Side-chain swaps in a minibinder against a Paenimyroides lipocalin-like domain-containing protein

Target sequence: MKKLLLLFAFISLISCTSEENFKRADISGEWKMTAYLGFVPELPQIEKGSVVWNIGATNISMTNNSEHAYVSQEGTFSYLWLNAETILINYPDFPGYYKVNLLDGKLRLTRTVQPGTPEVSDQPVLEFEK

Starting binder, 68 residues: MSEVTKILLEILRNHSDYFSPEEFLFILRNALRENGEEVPPEEREEFFEVYREQYPDADKEEFMEAFQ

Co-folded model of the target and the binder:
Amino acid sequence: MKKLLLLFAFISLISCTSEENFKRADISGEWKMTAYLGFVPELPQIEKGSVVWNIGATNISMTNNSEHAYVSQEGTFSYLWLNAETILINYPDFPGYYKVNLLDGKLRLTRTVQPGTPEVSDQPVLEFEK
Amino acid sequence: MSEVTKILLEILRNHSDYFSPEEFLFILRNALRENGEEVPPEEREEFFEVYREQYPDADKEEFMEAFQ
């Protein structure tokens, strides 16, 4: 019983650090879109390798060879992190805010609005894998 | 000029009609803080000249506070 309490206290001390909640994920690399969720009556079929984002330190190169022009821009765009969870992609016609989630090798980008403003429903979610 | 500062200038030039001055200053402050950027004073002045072109009624003191 006392050894279990010591282990529990040790785990609690480690868990008291909330640094993970404020660290940006490493999203660099070549990402292949697997899903586009939202805005459409039926979800599009995305052929593997047809929509690719190459995410560098300050730029994203986007290729869209799918039959669905709306799932991705085409070109190379600069981007910035605004906080540990949000990026802003500098599209030619509009700024693209995305909330970043990286879990089990799957990248999810949820289209959103400027941090600190009311959220809008029905924004698309982009899912990628390597 | 750092890559972060160059990107912020691109955003300003491309999307000034999309943002209010206050919204852009929010982006500026948060991006500088998140990326740990220290912008030299002469580059702040250059940045302000571009900012004033997009927002003719700009308050220079308010703008410079984003670098604090």

The site centers on target strands carrying L80, W81, L82, L88, N90 and Y97, bordered by loop residues R24, T58, P95, Q114 and P115. The binder meets it with its first two helices. All structures and binding outcomes here are computed, not measured. Each mutant is built from and compared with the working design, the best so far.

Does E23→N with E34→G weaken or strengthen the binder's grip? It greatly weakens the predicted grip. Both swaps lie in helix 2. E34 forms a salt bridge with target R24 and rests against target W81, L82 and N83, and glycine gives up nearly all of this. N23 still meets target Q114 but loses its backbone hydrogen bond there.

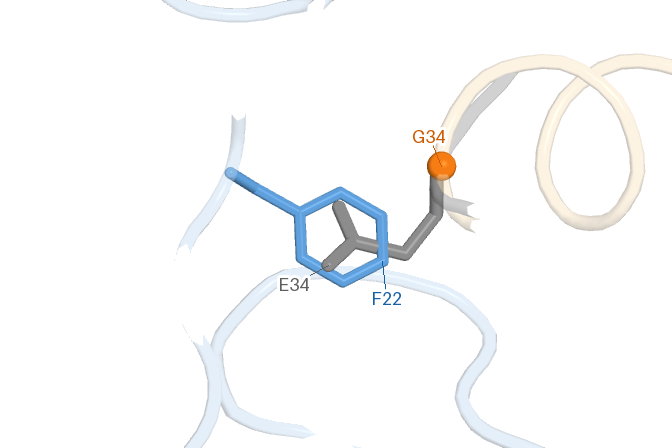
E34→G near target F22, with the old binder laid onto the new pose; old side chains are gray, new ones orange and target residues blue. Throughout, dashed lines are the polar contacts of just the one model drawn; the text follows the consensus of the predictions, so the two can differ.

Does I7→A with I11→T raise, lower or preserve binding? It roughly preserves predicted binding, and neither swap is kept. In helix 1, A7 lets go of target T58 and S78 but retains L80, while T11 leaves target L88. Both hydrogen-bond to target N90, alanine through its backbone, which may offset the lost packing.

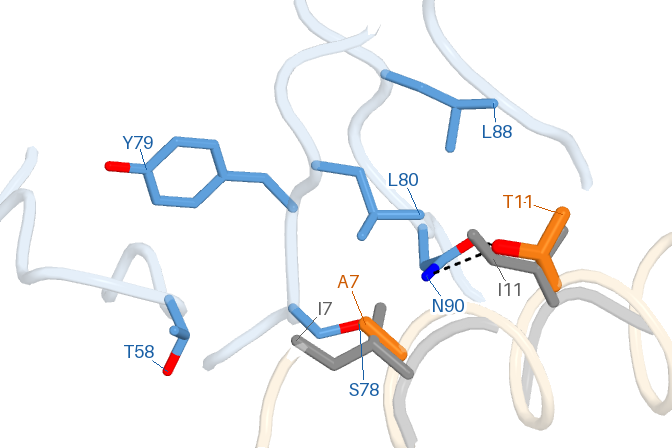
I7→A and I11→T with target T58, S78, L80, L88 and N90.

If the mutant with I7→Y and E34→Y were made, would it lose grip? Yes, its grip is expected to loosen sharply. It cannot be placed reliably, so its contacts are unknown. Bulky rings may fit poorly where I7 meets target T58, S78 and L80, or where E34 meets target R24 and W81.

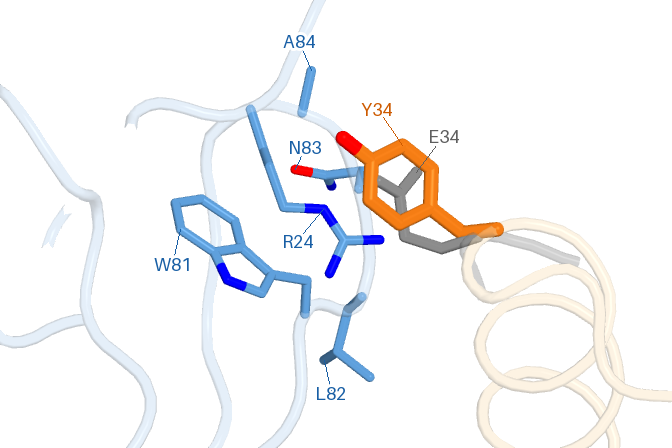
E34→Y with target R24, W81, L82 and N83.

Is the mutant with E10→D and E34→D worse at binding than the working design? Yes, it is predicted to be far worse. Each side chain keeps its charge but shortens by a carbon. In helix 1, D10 loses the hydrogen bond to target S78, while D34 loses the salt bridge to target R24 and contact with W81. Charge alone seems insufficient.

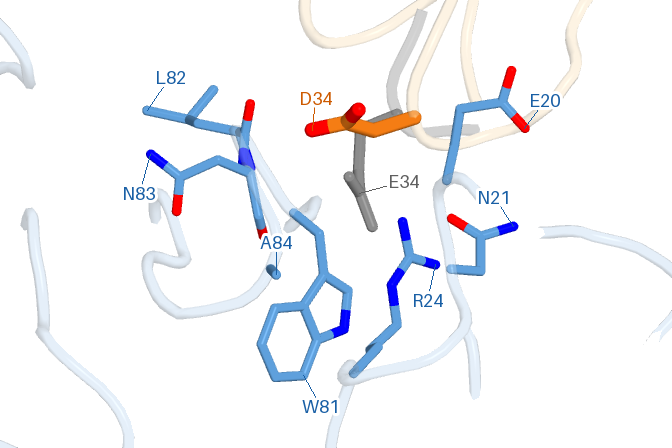
E34→D with target R24, W81, L82 and N83.

Is the mutant with I11→M and H15→S worth synthesizing for tighter binding? Likely so: predicted binding improves, and it becomes the working design. In helix 1, the longer, flexible methionine keeps target L88 and N90 and also reaches L80. Serine retains histidine's hydrogen bond to target N90 but drops its contacts with Y91, D93, F94 and P95. Binder E23 also gains a hydrogen bond to target Y97. Neither swap can be credited alone.

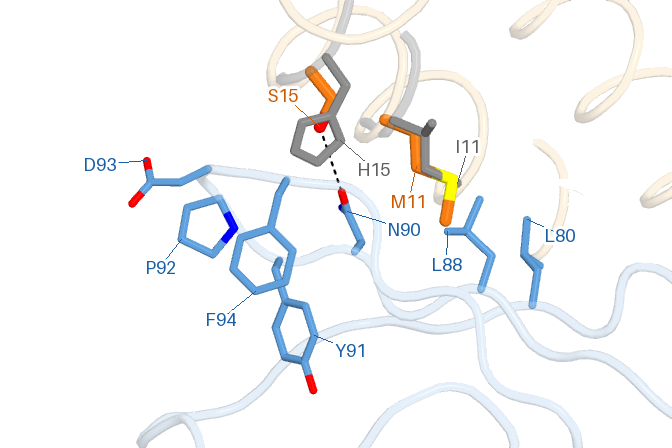
I11→M and H15→S with target L80, L88, N90, Y91, D93 and F94.

Would M11→N with I27→L weaken or strengthen the grip? The modelled grip is much weaker, and no dependable binding arrangement emerges. M11 and helix 2's I27 both lean on target L88. A short polar amide and a differently branched side chain may together disrupt that hydrophobic patch.

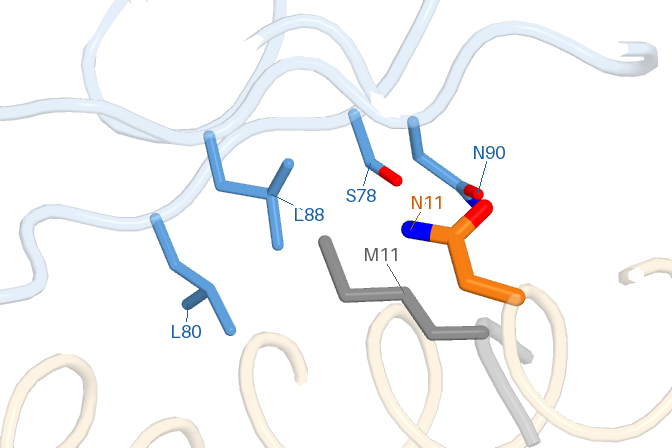
M11→N, laid onto the earlier design's pose, with target S78, L80, L88 and N90.

Is binding raised, lowered or preserved by E23→T with E34→G? Predicted binding is lowered a great deal. Threonine stays against target Q114 but lacks glutamate's hydrogen bond to target Y97. Glycine again only grazes target F22 and R24, and its flexibility may also unsettle helix 2.

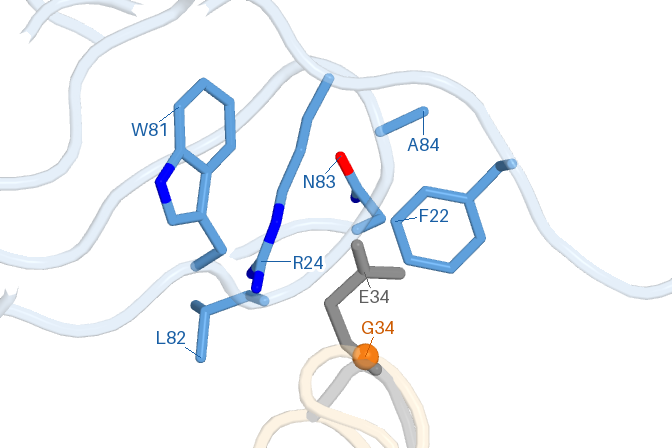
E34→G with target F22, R24, W81, L82 and N83.

Would a mutant carrying S20→P and F26→Y lose grip? No, its computed grip stays about the same, and the working design stands. Binder position 20, in the loop between the helices, has no lasting target contact either way. In helix 2, tyrosine keeps phenylalanine's contacts with target Q114 and P115 and adds a hydrogen bond to the P115 backbone, with no evident benefit.

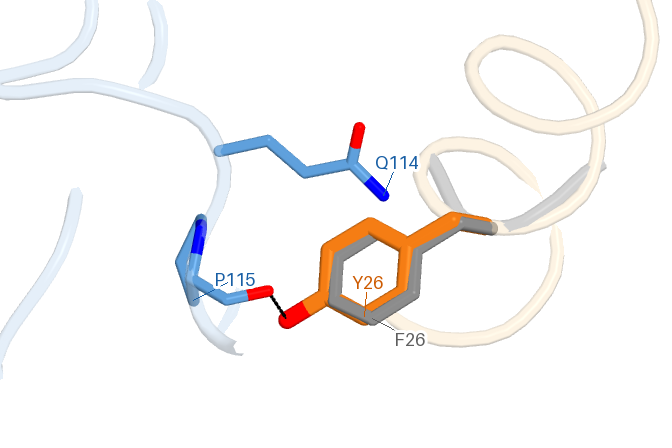
F26→Y with target Q114 and P115.

Does the mutant with N30→R and A31→P bind worse than the working design? Yes, much worse by prediction, with no trustworthy placement on the target. Before the swaps, N30 rests on target L82, and A31 brushes target L80, W81 and L82. Proline lacks the backbone hydrogen that helices rely on and may distort helix 2, though the large arginine could also contribute.

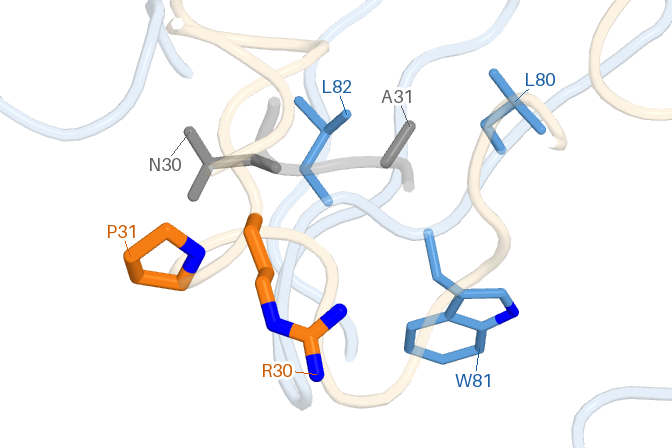
N30→R and A31→P, laid onto the earlier design's pose, with target L80, W81 and L82.

If the goal is tighter binding, is F26→Y with E34→A worth making? Probably not; predicted binding looks unchanged, so the pair is left behind. Y26 again hydrogen-bonds to the backbone of target P115. Alanine loses the salt bridge but keeps the backbone hydrogen bond to target R24 and contact with W81 and L82. The salt bridge therefore seems dispensable, at least alongside Y26.

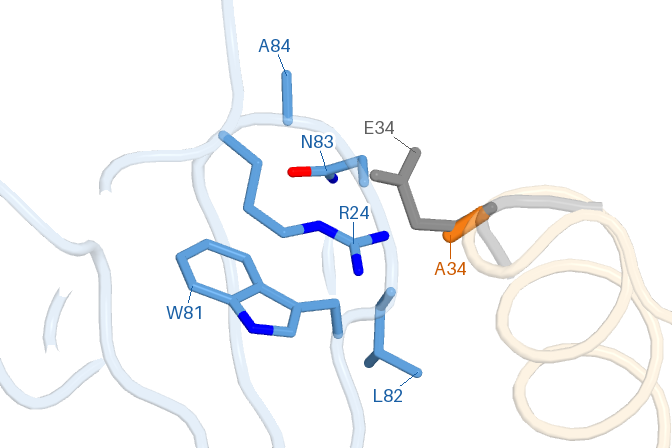
E34→A with target R24, W81, L82 and N83.

Is the grip weakened or strengthened by F19→A with E34→L? It is severely weakened in the prediction, which leaves the binder's position uncertain. Alanine removes the binder loop's ring from beside target P95, and leucine puts a branched hydrocarbon where glutamate pairs with target R24. Either swap could be responsible.

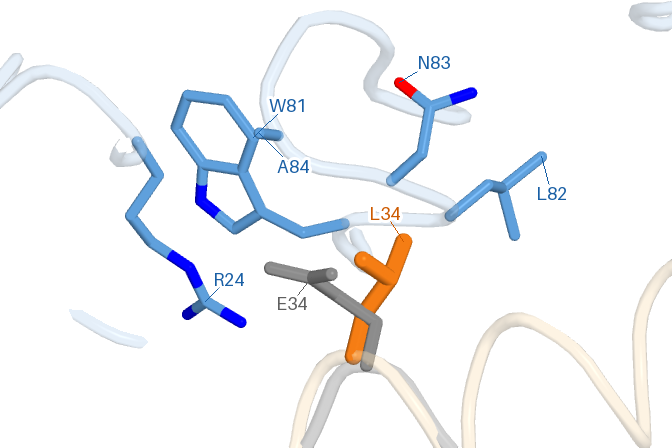
E34→L, laid onto the earlier design's pose, with target R24, W81, L82 and N83.

Does L8→K with E34→D raise, lower or preserve binding? It lowers predicted binding steeply, and no reliable complex results. L8 in helix 1 lies against target L80, a nonpolar neighbor that probably suits a charged lysine poorly. Aspartate may again be too short to replace glutamate.

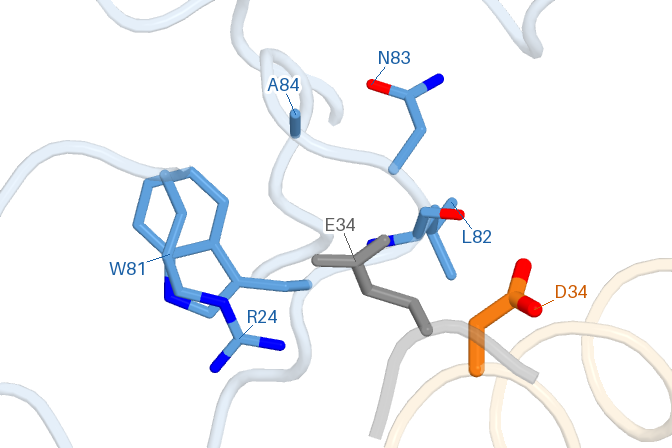
E34→D, laid onto the earlier design's pose, with target R24, W81, L82 and N83.

If M11→Q and E23→F were introduced, would the binder lose grip? Yes, a large loss is predicted, with no settled fit to inspect. Glutamine has about methionine's length but brings a polar end toward target L80 and L88, while phenylalanine cannot supply E23's hydrogen bond to target Y97. Since threonine is tolerated at binder position 11 in an earlier pair, polarity there is unlikely to be the whole explanation.

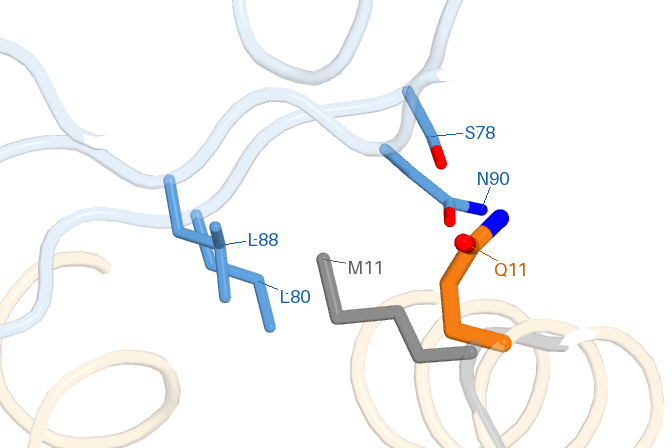
M11→Q, laid onto the earlier design's pose, with target S78, L80, L88 and N90.

Is the mutant with S15→L and F26→W a poorer binder than the working design? No, it is predicted to be better, and both swaps are carried forward. Leucine trades serine's hydrogen bond for packing against target N90 and P95. Tryptophan's larger ring system keeps target Q114 and P115 and extends to L82 and Y97, while binder N30 leaves target L82. Broader nonpolar coverage plausibly explains the pair's gain.

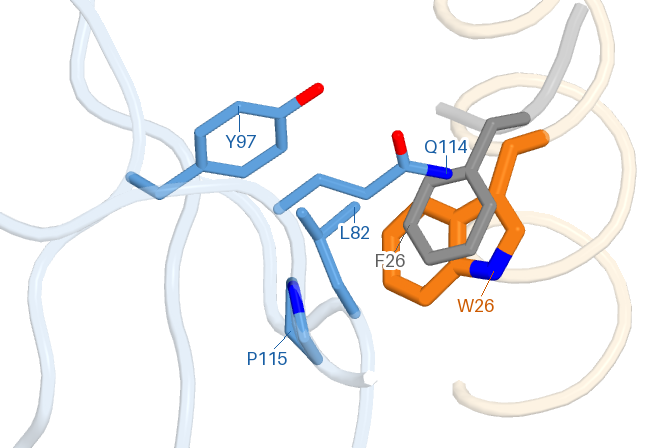
F26→W with target L82, Y97, Q114 and P115.

Would N14→Q with E34→N repay synthesis for a tighter binder? No, it is predicted to bind worse. In helix 1, Q14 turns a glancing contact with target N90 into a hydrogen bond. However, N34 loses the salt bridge to target R24 and contact with W81, and binder M11 slips off target L80. These losses apparently outweigh the new bond.

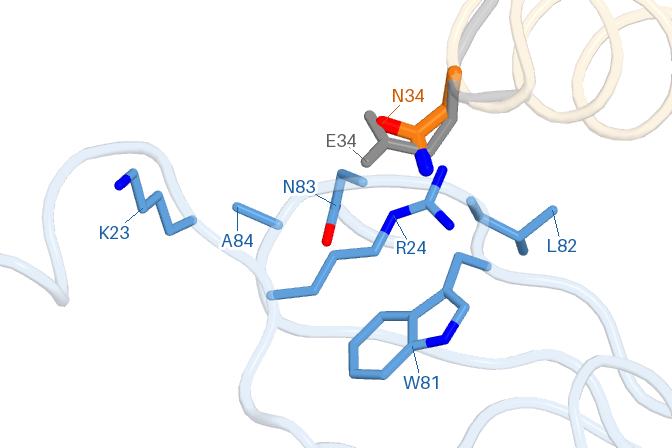
E34→N with target R24, W81, L82 and N83.

Does W26→P with E34→S weaken or strengthen the grip? It weakens the predicted grip. Proline only skims target Q114, giving up tryptophan's contacts with L82, Y97 and P115, and may strain helix 2. S34 hydrogen-bonds to target R24 through its own backbone and also bonds to the backbone of target L82, but lacks glutamate's packing and salt bridge.

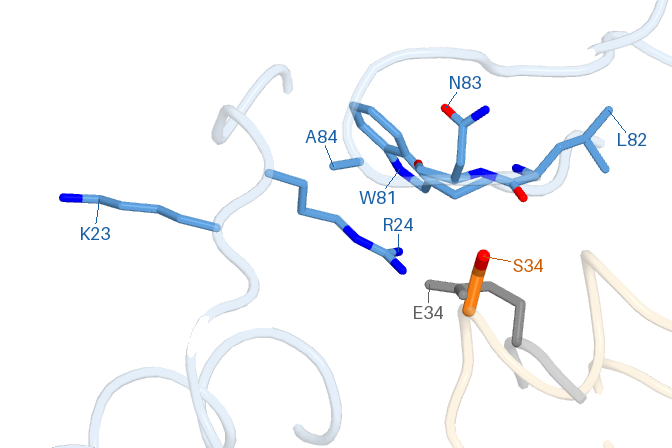
E34→S with target R24, W81, L82 and N83.

The best design overall carries I11→M, H15→L (by way of serine) and F26→W. It is predicted to bind far better than the start, with a confidently modelled interface.

Its sequence: MSEVTKILLEMLRNLSDYFSPEEFLWILRNALRENGEEVPPEEREEFFEVYREQYPDADKEEFMEAFQ

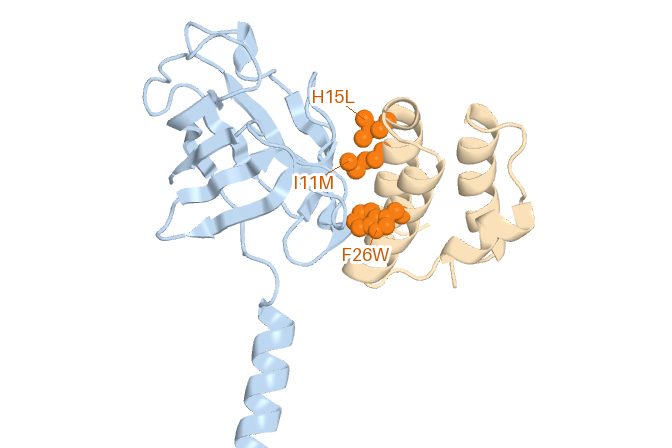
The whole final complex, with the target pale blue, the binder pale orange and the side chains that differ from the start as orange spheres.

The predictions favor broad hydrophobic coverage of the target's strands. In helix 1, binder V4, I7, L8 and M11 gather around target L80, with M11 extending to L88 and N90, while binder L15 and Y18 cover target P95. Binder F19 and I27 meet target L88 and Y97, and a large aromatic at binder position 26 spans target L82, Y97, Q114 and P115.

Among polar contacts, the predictions favor keeping binder E23 for target Y97 and binder E34 for target R24 and W81. Alanine, which retains the W81 contact, is the only replacement for E34 seen in a mutant that holds its predicted binding. Because the swaps come in pairs, individual blame remains uncertain, but the predictions argue against proline in helix 2, a charge at binder position 8, amides at 11, loss of the ring at 19, and glycine, short polar or bulky side chains at 34.